The target is the DUF982 domain-containing protein from Rhizobium sp. TH2.

Target sequence: MQVIETFWRKPITVRLQNSLQHTFHSLEDTIDFLEKEWPVKFGVHHRRALDLCRAAAKRMVATEAAREALISACLEANMPLVMNFPSSPQQPQPQVLP

Starting minibinder sequence: SEYEMEKIKILLQNLYVVFQSFLKNEKIARVYAEISSVISNPEFPPKPYSPERLEKYKALLREALEAIEDVDAPSLDVLKDQIRAVV

In silico complex, binder last:
């Protein structure tokens, strides 16, 4: 199977080390970013994220496993996760699932 | 210090987002509710900055570490290491 664009069900937004936000929308965009723009070389979680995202793009592993690996790589690189709240300050959601 | 408080703020925000995937674990859910209460305040971390407030937030991080210590997941493994470096 050729690599095809697969979109994350819930996009992942991080704050880059330059303070700008970056949102990962697809596995292909994620792989490109992991290969070309990652600020930490030779990180354990970076390597695992790259391997699992590539495998998920080939449908050899679940996208949830690739998502977990991407999140861990972002944390390893000190790129914190951005909380997505509505523009209003209320908190109506009782639970959130992956 | 202001640097230390900023690191704790980032950790609590990361814990909030990551813990949403682990809410079936009762220990995690309890700590998640506490973290949610803290970070939902628009003025978190509140000023003026004080050692007493810093220690209060470190205690919350220790609770989070205890809740996840026996849970094996890549995102939690990174967070465990980061919490240990601050507390």

Every structure and binding effect described here is a computational prediction, not a measurement.

## Candidate 1: V78I

Our read on V78I is a predicted gain in affinity over the starting design. Binder Val78, in helix 4, rests against target His45, Ser72 and Leu75. Isoleucine keeps these partners and also reaches target Glu76, while the backbone of binder Ser75 gains a hydrogen bond to target Ser72. The extra carbon probably fills the site better. This candidate becomes the reference, the design on which further replacements are made and judged.

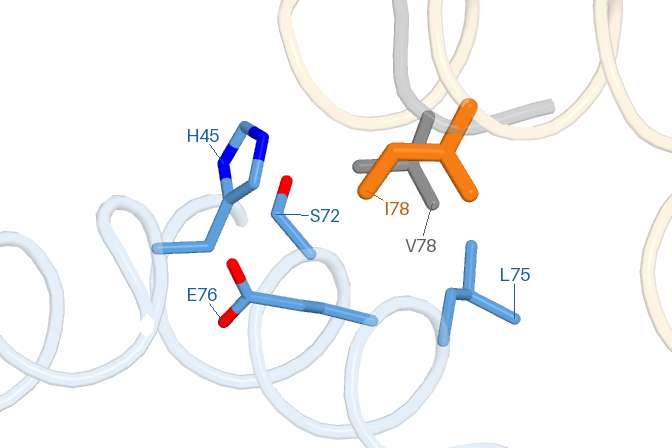
V78I with target His45, Ser72, Leu75 and Glu76, showing the old side chain in gray, the new in orange and target residues in blue. Throughout, dashed lines are the polar contacts of just the one model drawn; only those that persist from model to model count as bonds in the text.

## Candidate 2: I39T+A73V+P74K+S75G

Relative to the reference, I39T+A73V+P74K+S75G is predicted to strongly disfavor complex formation. In the reference, binder Ile39 touches target Met83, while binder Pro74 and Ser75 engage target Glu68. No reliable pose emerges for the candidate. Glycine cannot make serine's side-chain hydrogen bond and may loosen helix 4, but its effect is not isolated. The reference stays.

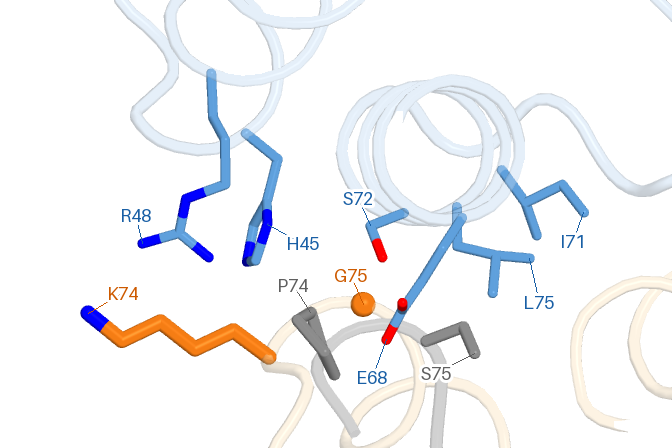
S75G and P74K with target His45, Arg48, Glu68 and Ser72.

## Candidate 3: N14T+V17Y+P74K+Q82L

What N14T+V17Y+P74K+Q82L does is sharply reduce predicted binding. In helix 1, binder Asn14 normally hydrogen-bonds to the backbone of target Leu81, and binder Val17 lies against target Leu81 and Met83. Threonine may fall short of that backbone and tyrosine may crowd the patch, but the candidate's placement is too uncertain to tell. None of these replacements is kept.

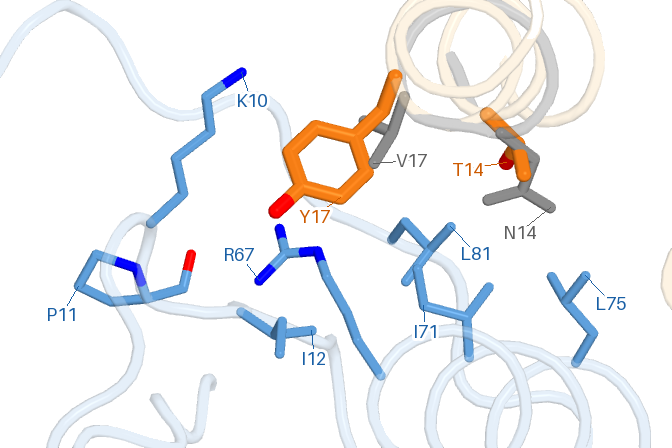
V17Y and N14T, laid onto the reference pose, with target Lys10, Ile71, Leu75 and Leu81.

## Candidate 4: N14V

Due to N14V, the modelled interaction is severely undermined. Binder Asn14 sits against target Leu75 and Pro80 while bonding to the target backbone at Leu81. Valine has no polar side-chain group and branches close to the main chain, so it probably loses both the bond and the fit. This replacement alone leaves the binder without a dependable pose, and Asn14 stays.

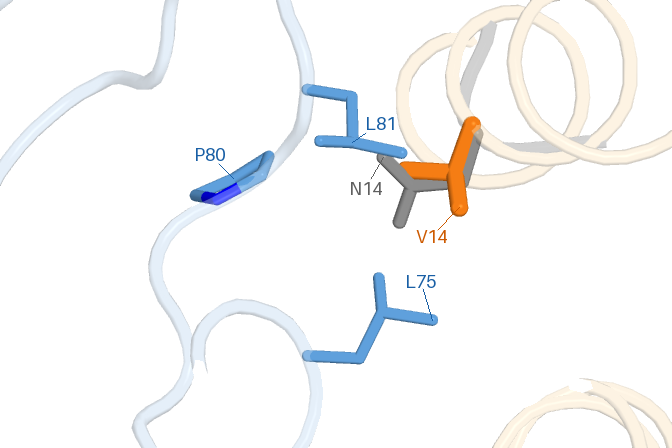
N14V, laid onto the reference pose, with target Leu75, Pro80 and Leu81.

## Candidate 5: Y16R+Q20E+A73V+L79Y

For Y16R+Q20E+A73V+L79Y, we read a predicted loss in affinity. Two nonpolar contacts are at stake: binder Tyr16 with target Met83, and binder Leu79 with target Leu75. A charged arginine or a bulkier tyrosine could disturb them, although the new contacts cannot be assigned with confidence. The reference is unchanged.

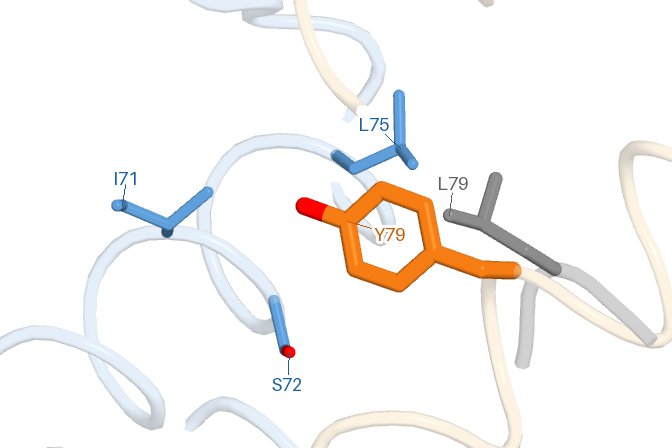
L79Y with target Ile71, Ser72 and Leu75.

## Candidate 6: I78M

Compared with the reference, I78M is expected to disfavor complex formation. Methionine meets the same target residues as isoleucine, namely His45, Ser72, Leu75 and Glu76, so the partners alone do not explain the loss. A flexible chain may cost more to hold in place than a compact, branched one. Binder Ile78 is retained.

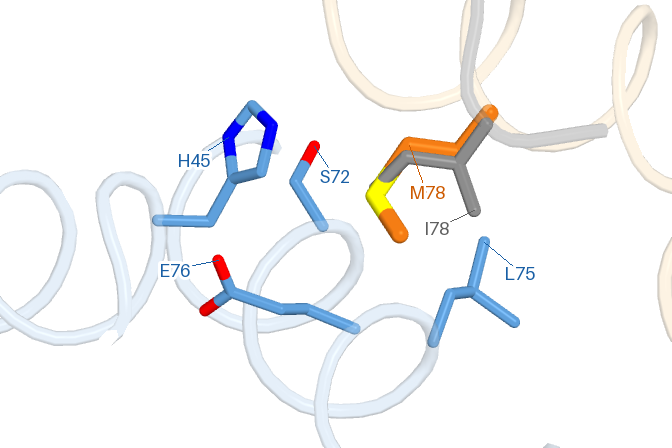
I78M with target His45, Ser72, Leu75 and Glu76.

## Candidate 7: P74A+Q82R

In essence, P74A+Q82R reduces computed binding. Binder Ala74 trades proline's packing against target Glu68 for a backbone hydrogen bond. Binder Arg82 bonds to target Asn78 and the backbone of target Leu75, a residue that glutamine only grazes in the reference. Meanwhile, binder Asn14 loses its contact with that leucine. The added hydrogen bonds apparently fail to repay the lost packing, and both replacements are dropped.

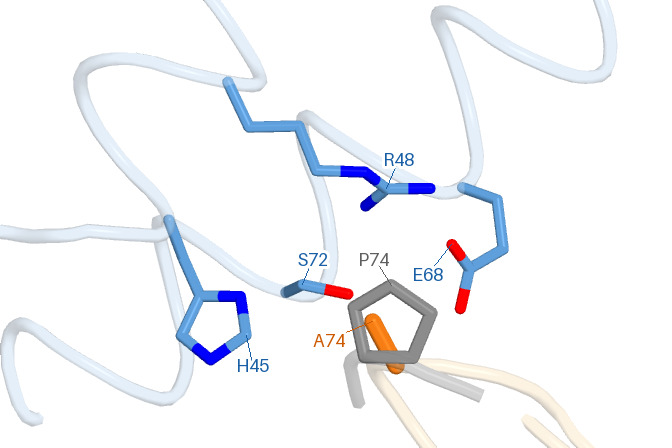
P74A with target His45, Arg48, Glu68 and Ser72.

## Candidate 8: S21M+I39P

With S21M+I39P, the predicted interaction is greatly reinforced. Binder Ser21, in helix 1, has no lasting target contact, whereas methionine reaches target Arg67, Glu68 and Ile71. Its long nonpolar chain suits isoleucine and the carbon stems of the charged residues. In helix 2, binder Pro39 gives up isoleucine's contact with target Met83. Binder Ser75 now nestles against target Glu68 and Ser72, losing its backbone bond to the latter.

The methionine is the likelier source of the gain, though neither replacement is tested alone. Both enter the new reference.

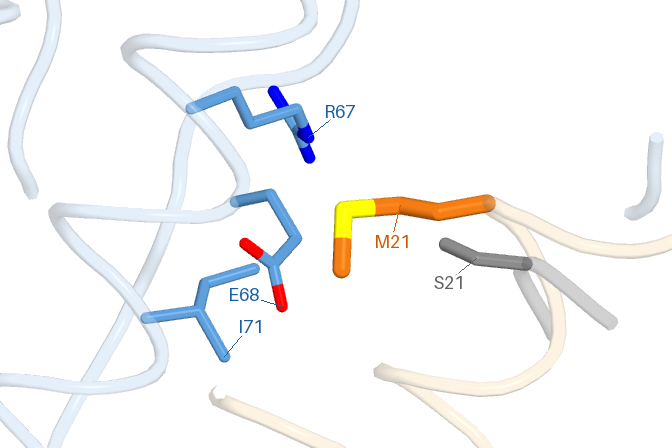
S21M with target Arg67, Glu68 and Ile71.

## Candidate 9: Y16F+Y32L+P42Q+L79A

Our read on Y16F+Y32L+P42Q+L79A is a large predicted loss in affinity. In the reference, binder Tyr16, Pro42 and Leu79 lean on target Met83, Phe85 and Leu75, respectively. Shrinking leucine to alanine could leave a hydrophobic gap, but with no trustworthy pose and several changes at once, the cause remains open. The reference stands.

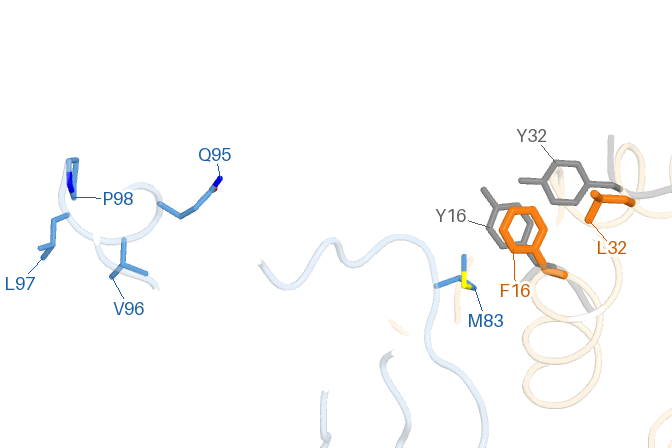
Y16F and Y32L with target Met83, Gln95, Val96, Leu97 and Pro98.

## Candidate 10: N14H+V17M+P42F+S75N

Relative to the reference, N14H+V17M+P42F+S75N is computed to heavily disfavor complex formation. Every replacement enlarges a contacting residue, including binder Asn14 and Ser75, which hydrogen-bond to target Leu81 and Glu68, respectively. Such bonds depend on distance and angle, so another polar side chain need not substitute well. The bound arrangement is unresolved, and nothing is carried forward.

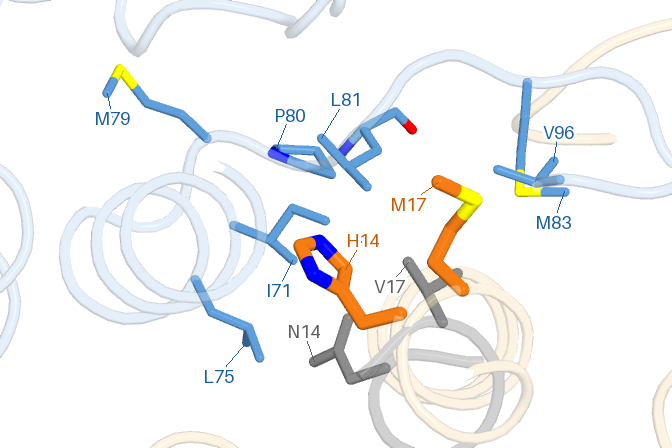
N14H and V17M with target Leu75, Pro80, Leu81 and Met83.

## Candidate 11: Q13M+F22A+A73V+L76K

What Q13M+F22A+A73V+L76K does is greatly weaken predicted binding. Binder Gln13, in helix 1, hydrogen-bonds to the backbone of target Leu81, whereas methionine merely rests against that residue. The other replacements each remove a faint contact with target Glu68, and the binder adopts a different pose. The lost bond may help set its orientation. We keep the reference.

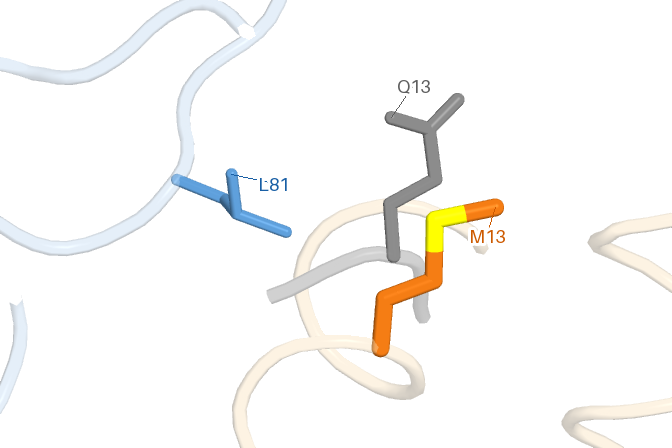
Q13M with target Leu81, the old binder laid onto the new pose.

## Candidate 12: Y32L

Due to Y32L, the modelled interaction is undermined. Neither tyrosine nor leucine at this helix 2 position holds a steady target contact, so local contacts do not explain the result. Elsewhere, binder Pro74 loses its packing with target Glu68, which suggests an indirect effect. The candidate is set aside.

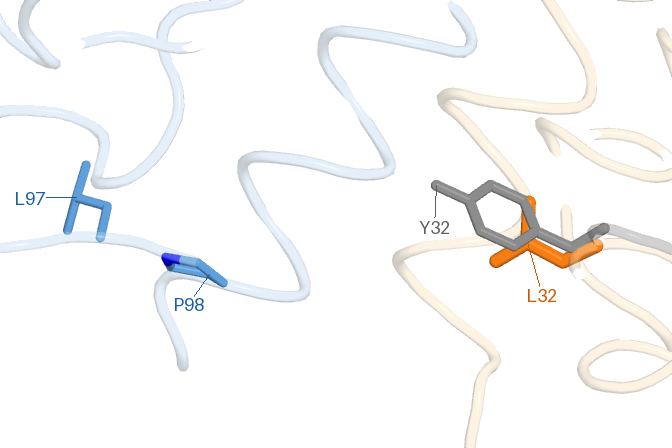
Y32L with target Leu97 and Pro98.

## Candidate 13: Q13R+L23V

For Q13R+L23V, we read a steep drop in predicted affinity. Binder Arg13 lies against target Met83 instead of bonding to the backbone of target Leu81. The pose shifts, and binder Pro74 loses its contact with target Glu68. Binder position 23, in a loop, has no stable partner before or after. As in candidate 11, suspicion falls on losing the glutamine, without proof. Neither replacement is kept.

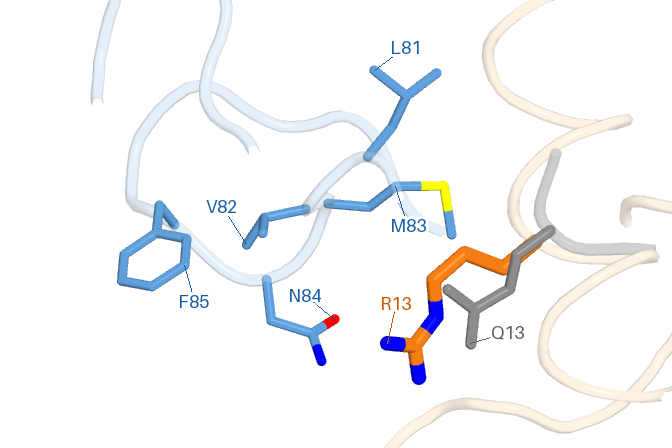
Q13R with target Leu81, Val82, Met83, Asn84 and Phe85.

## Candidate 14: S36A+N41E+A73S+I78V

Against the reference, S36A+N41E+A73S+I78V is predicted to strongly disfavor complex formation. Back at valine, binder position 78 no longer reaches target Ser72 or Glu76. Binder Met21 loses target Arg67, and binder Ser75 loses its packing and backbone bond with target Glu68. New hydrogen bonds, from binder Ser73 to target Glu68 and binder Gln82 to target Leu75, apparently do not compensate. Candidate 1 suggests that the valine accounts for part of the loss. The reference holds.

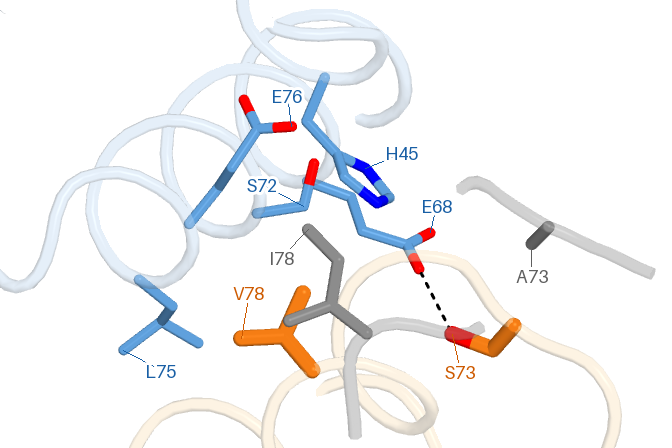
I78V and A73S with target His45, Glu68, Ser72, Leu75 and Glu76.

## Candidate 15: Y3P+Q20E+Y32L+P45R

What Y3P+Q20E+Y32L+P45R does, basically, is boost predicted binding. Binder Gln20, in helix 1, only brushes target Lys10, whereas negatively charged glutamate forms a salt bridge with it. The other positions lack steady target contacts before and after.

The bridge is the most plausible cause, but it is not isolated. Context matters, since Y32L is unfavorable alone and Q20E also appears in the unfavorable candidate 5. All four replacements pass into the new reference.

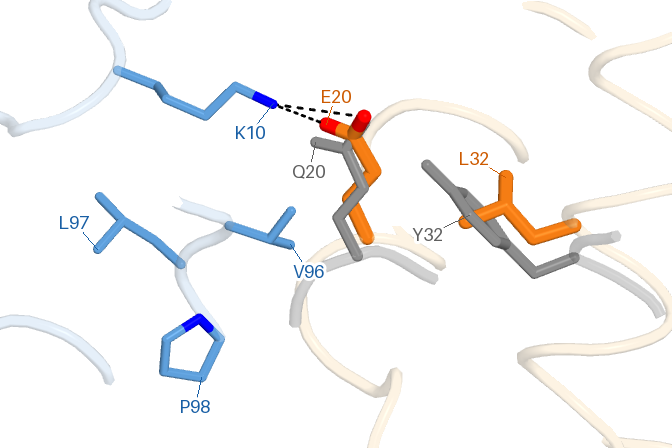
Q20E and Y32L with target Lys10, Val96, Leu97 and Pro98.

## Candidate 16: E20G

With E20G, the computed interaction is badly undermined. Binder Gly20 loses the salt bridge to target Lys10 and makes no lasting contact in its place. This supports a role for the charge pair, though glycine also tends to destabilize helices and may add a penalty of its own. Binder Glu20 stays.

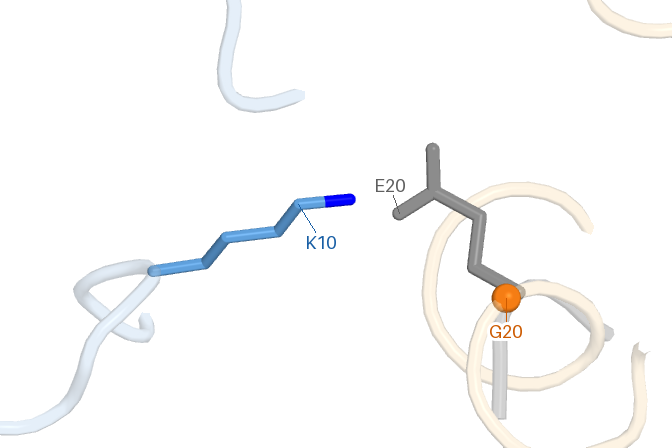
E20G with target Lys10.

## Candidate 17: V18Y+F22I+P39E+L76Y

Our read on V18Y+F22I+P39E+L76Y is a large expected loss in affinity. Binder Val18, in helix 1, lightly touches target Ile71, Leu75 and Leu81, while binder Phe22 and Leu76 skim target Glu68. A light contact need not mean room for a tyrosine, so crowding is possible, but no convincing pose is available to check. The reference remains.

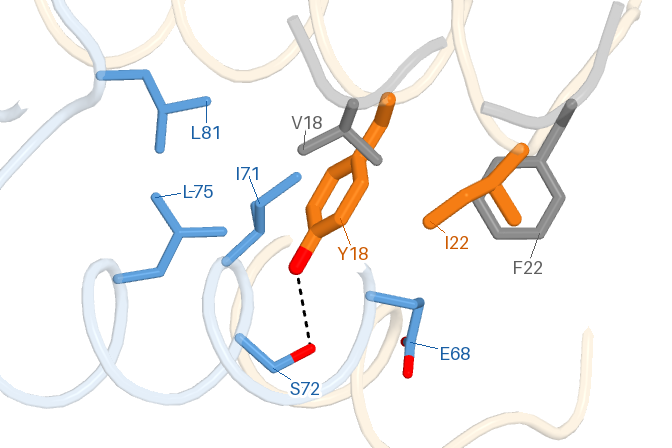
V18Y and F22I with target Glu68, Ile71, Ser72, Leu75 and Leu81.

## What this target wants

The best design overall is candidate 15, which carries Y3P+Q20E+S21M+Y32L+I39P+P45R+V78I. It is predicted to bind far better than the start, and its interface is modelled with confidence.

Final sequence: SEPEMEKIKILLQNLYVVFEMFLKNEKIARVLAEISSVPSNPEFRPKPYSPERLEKYKALLREALEAIEDVDAPSLDILKDQIRAVV

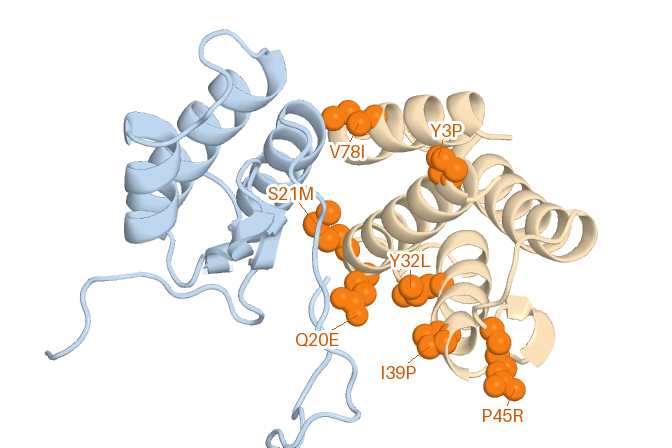
The final complex, with the target pale blue, the binder pale orange and side chains that differ from the start as orange spheres.

The predictions favor an interface carried by binder helices 1 and 4. On helix 1, binder Ile10, Tyr16 and Val17 supply nonpolar surface for target Pro80, Met83 and Leu81, respectively. Beside them, the favored design has asparagine at 14 to bond to the target backbone, an acidic side chain at 20 for target Lys10, and a long nonpolar one at 21 for target Arg67, Glu68 and Ile71.

On helix 4, the predictions favor proline at 74, which ends up against target Arg48, a small hydrogen-bonding serine at 75 for target Glu68, and leucine at 79 for target Leu75. At binder position 78, isoleucine does better than both the shorter valine and the more flexible methionine.

Single replacements give the firmest warnings: avoid valine at binder position 14, glycine at 20 and methionine at 78. Combined replacements argue more tentatively against changing binder Gln13 or Ser75, enlarging Val17 or Val18, or resizing Leu79. They also suggest that this target does not reward extra hydrogen bonds gained at the expense of existing packing.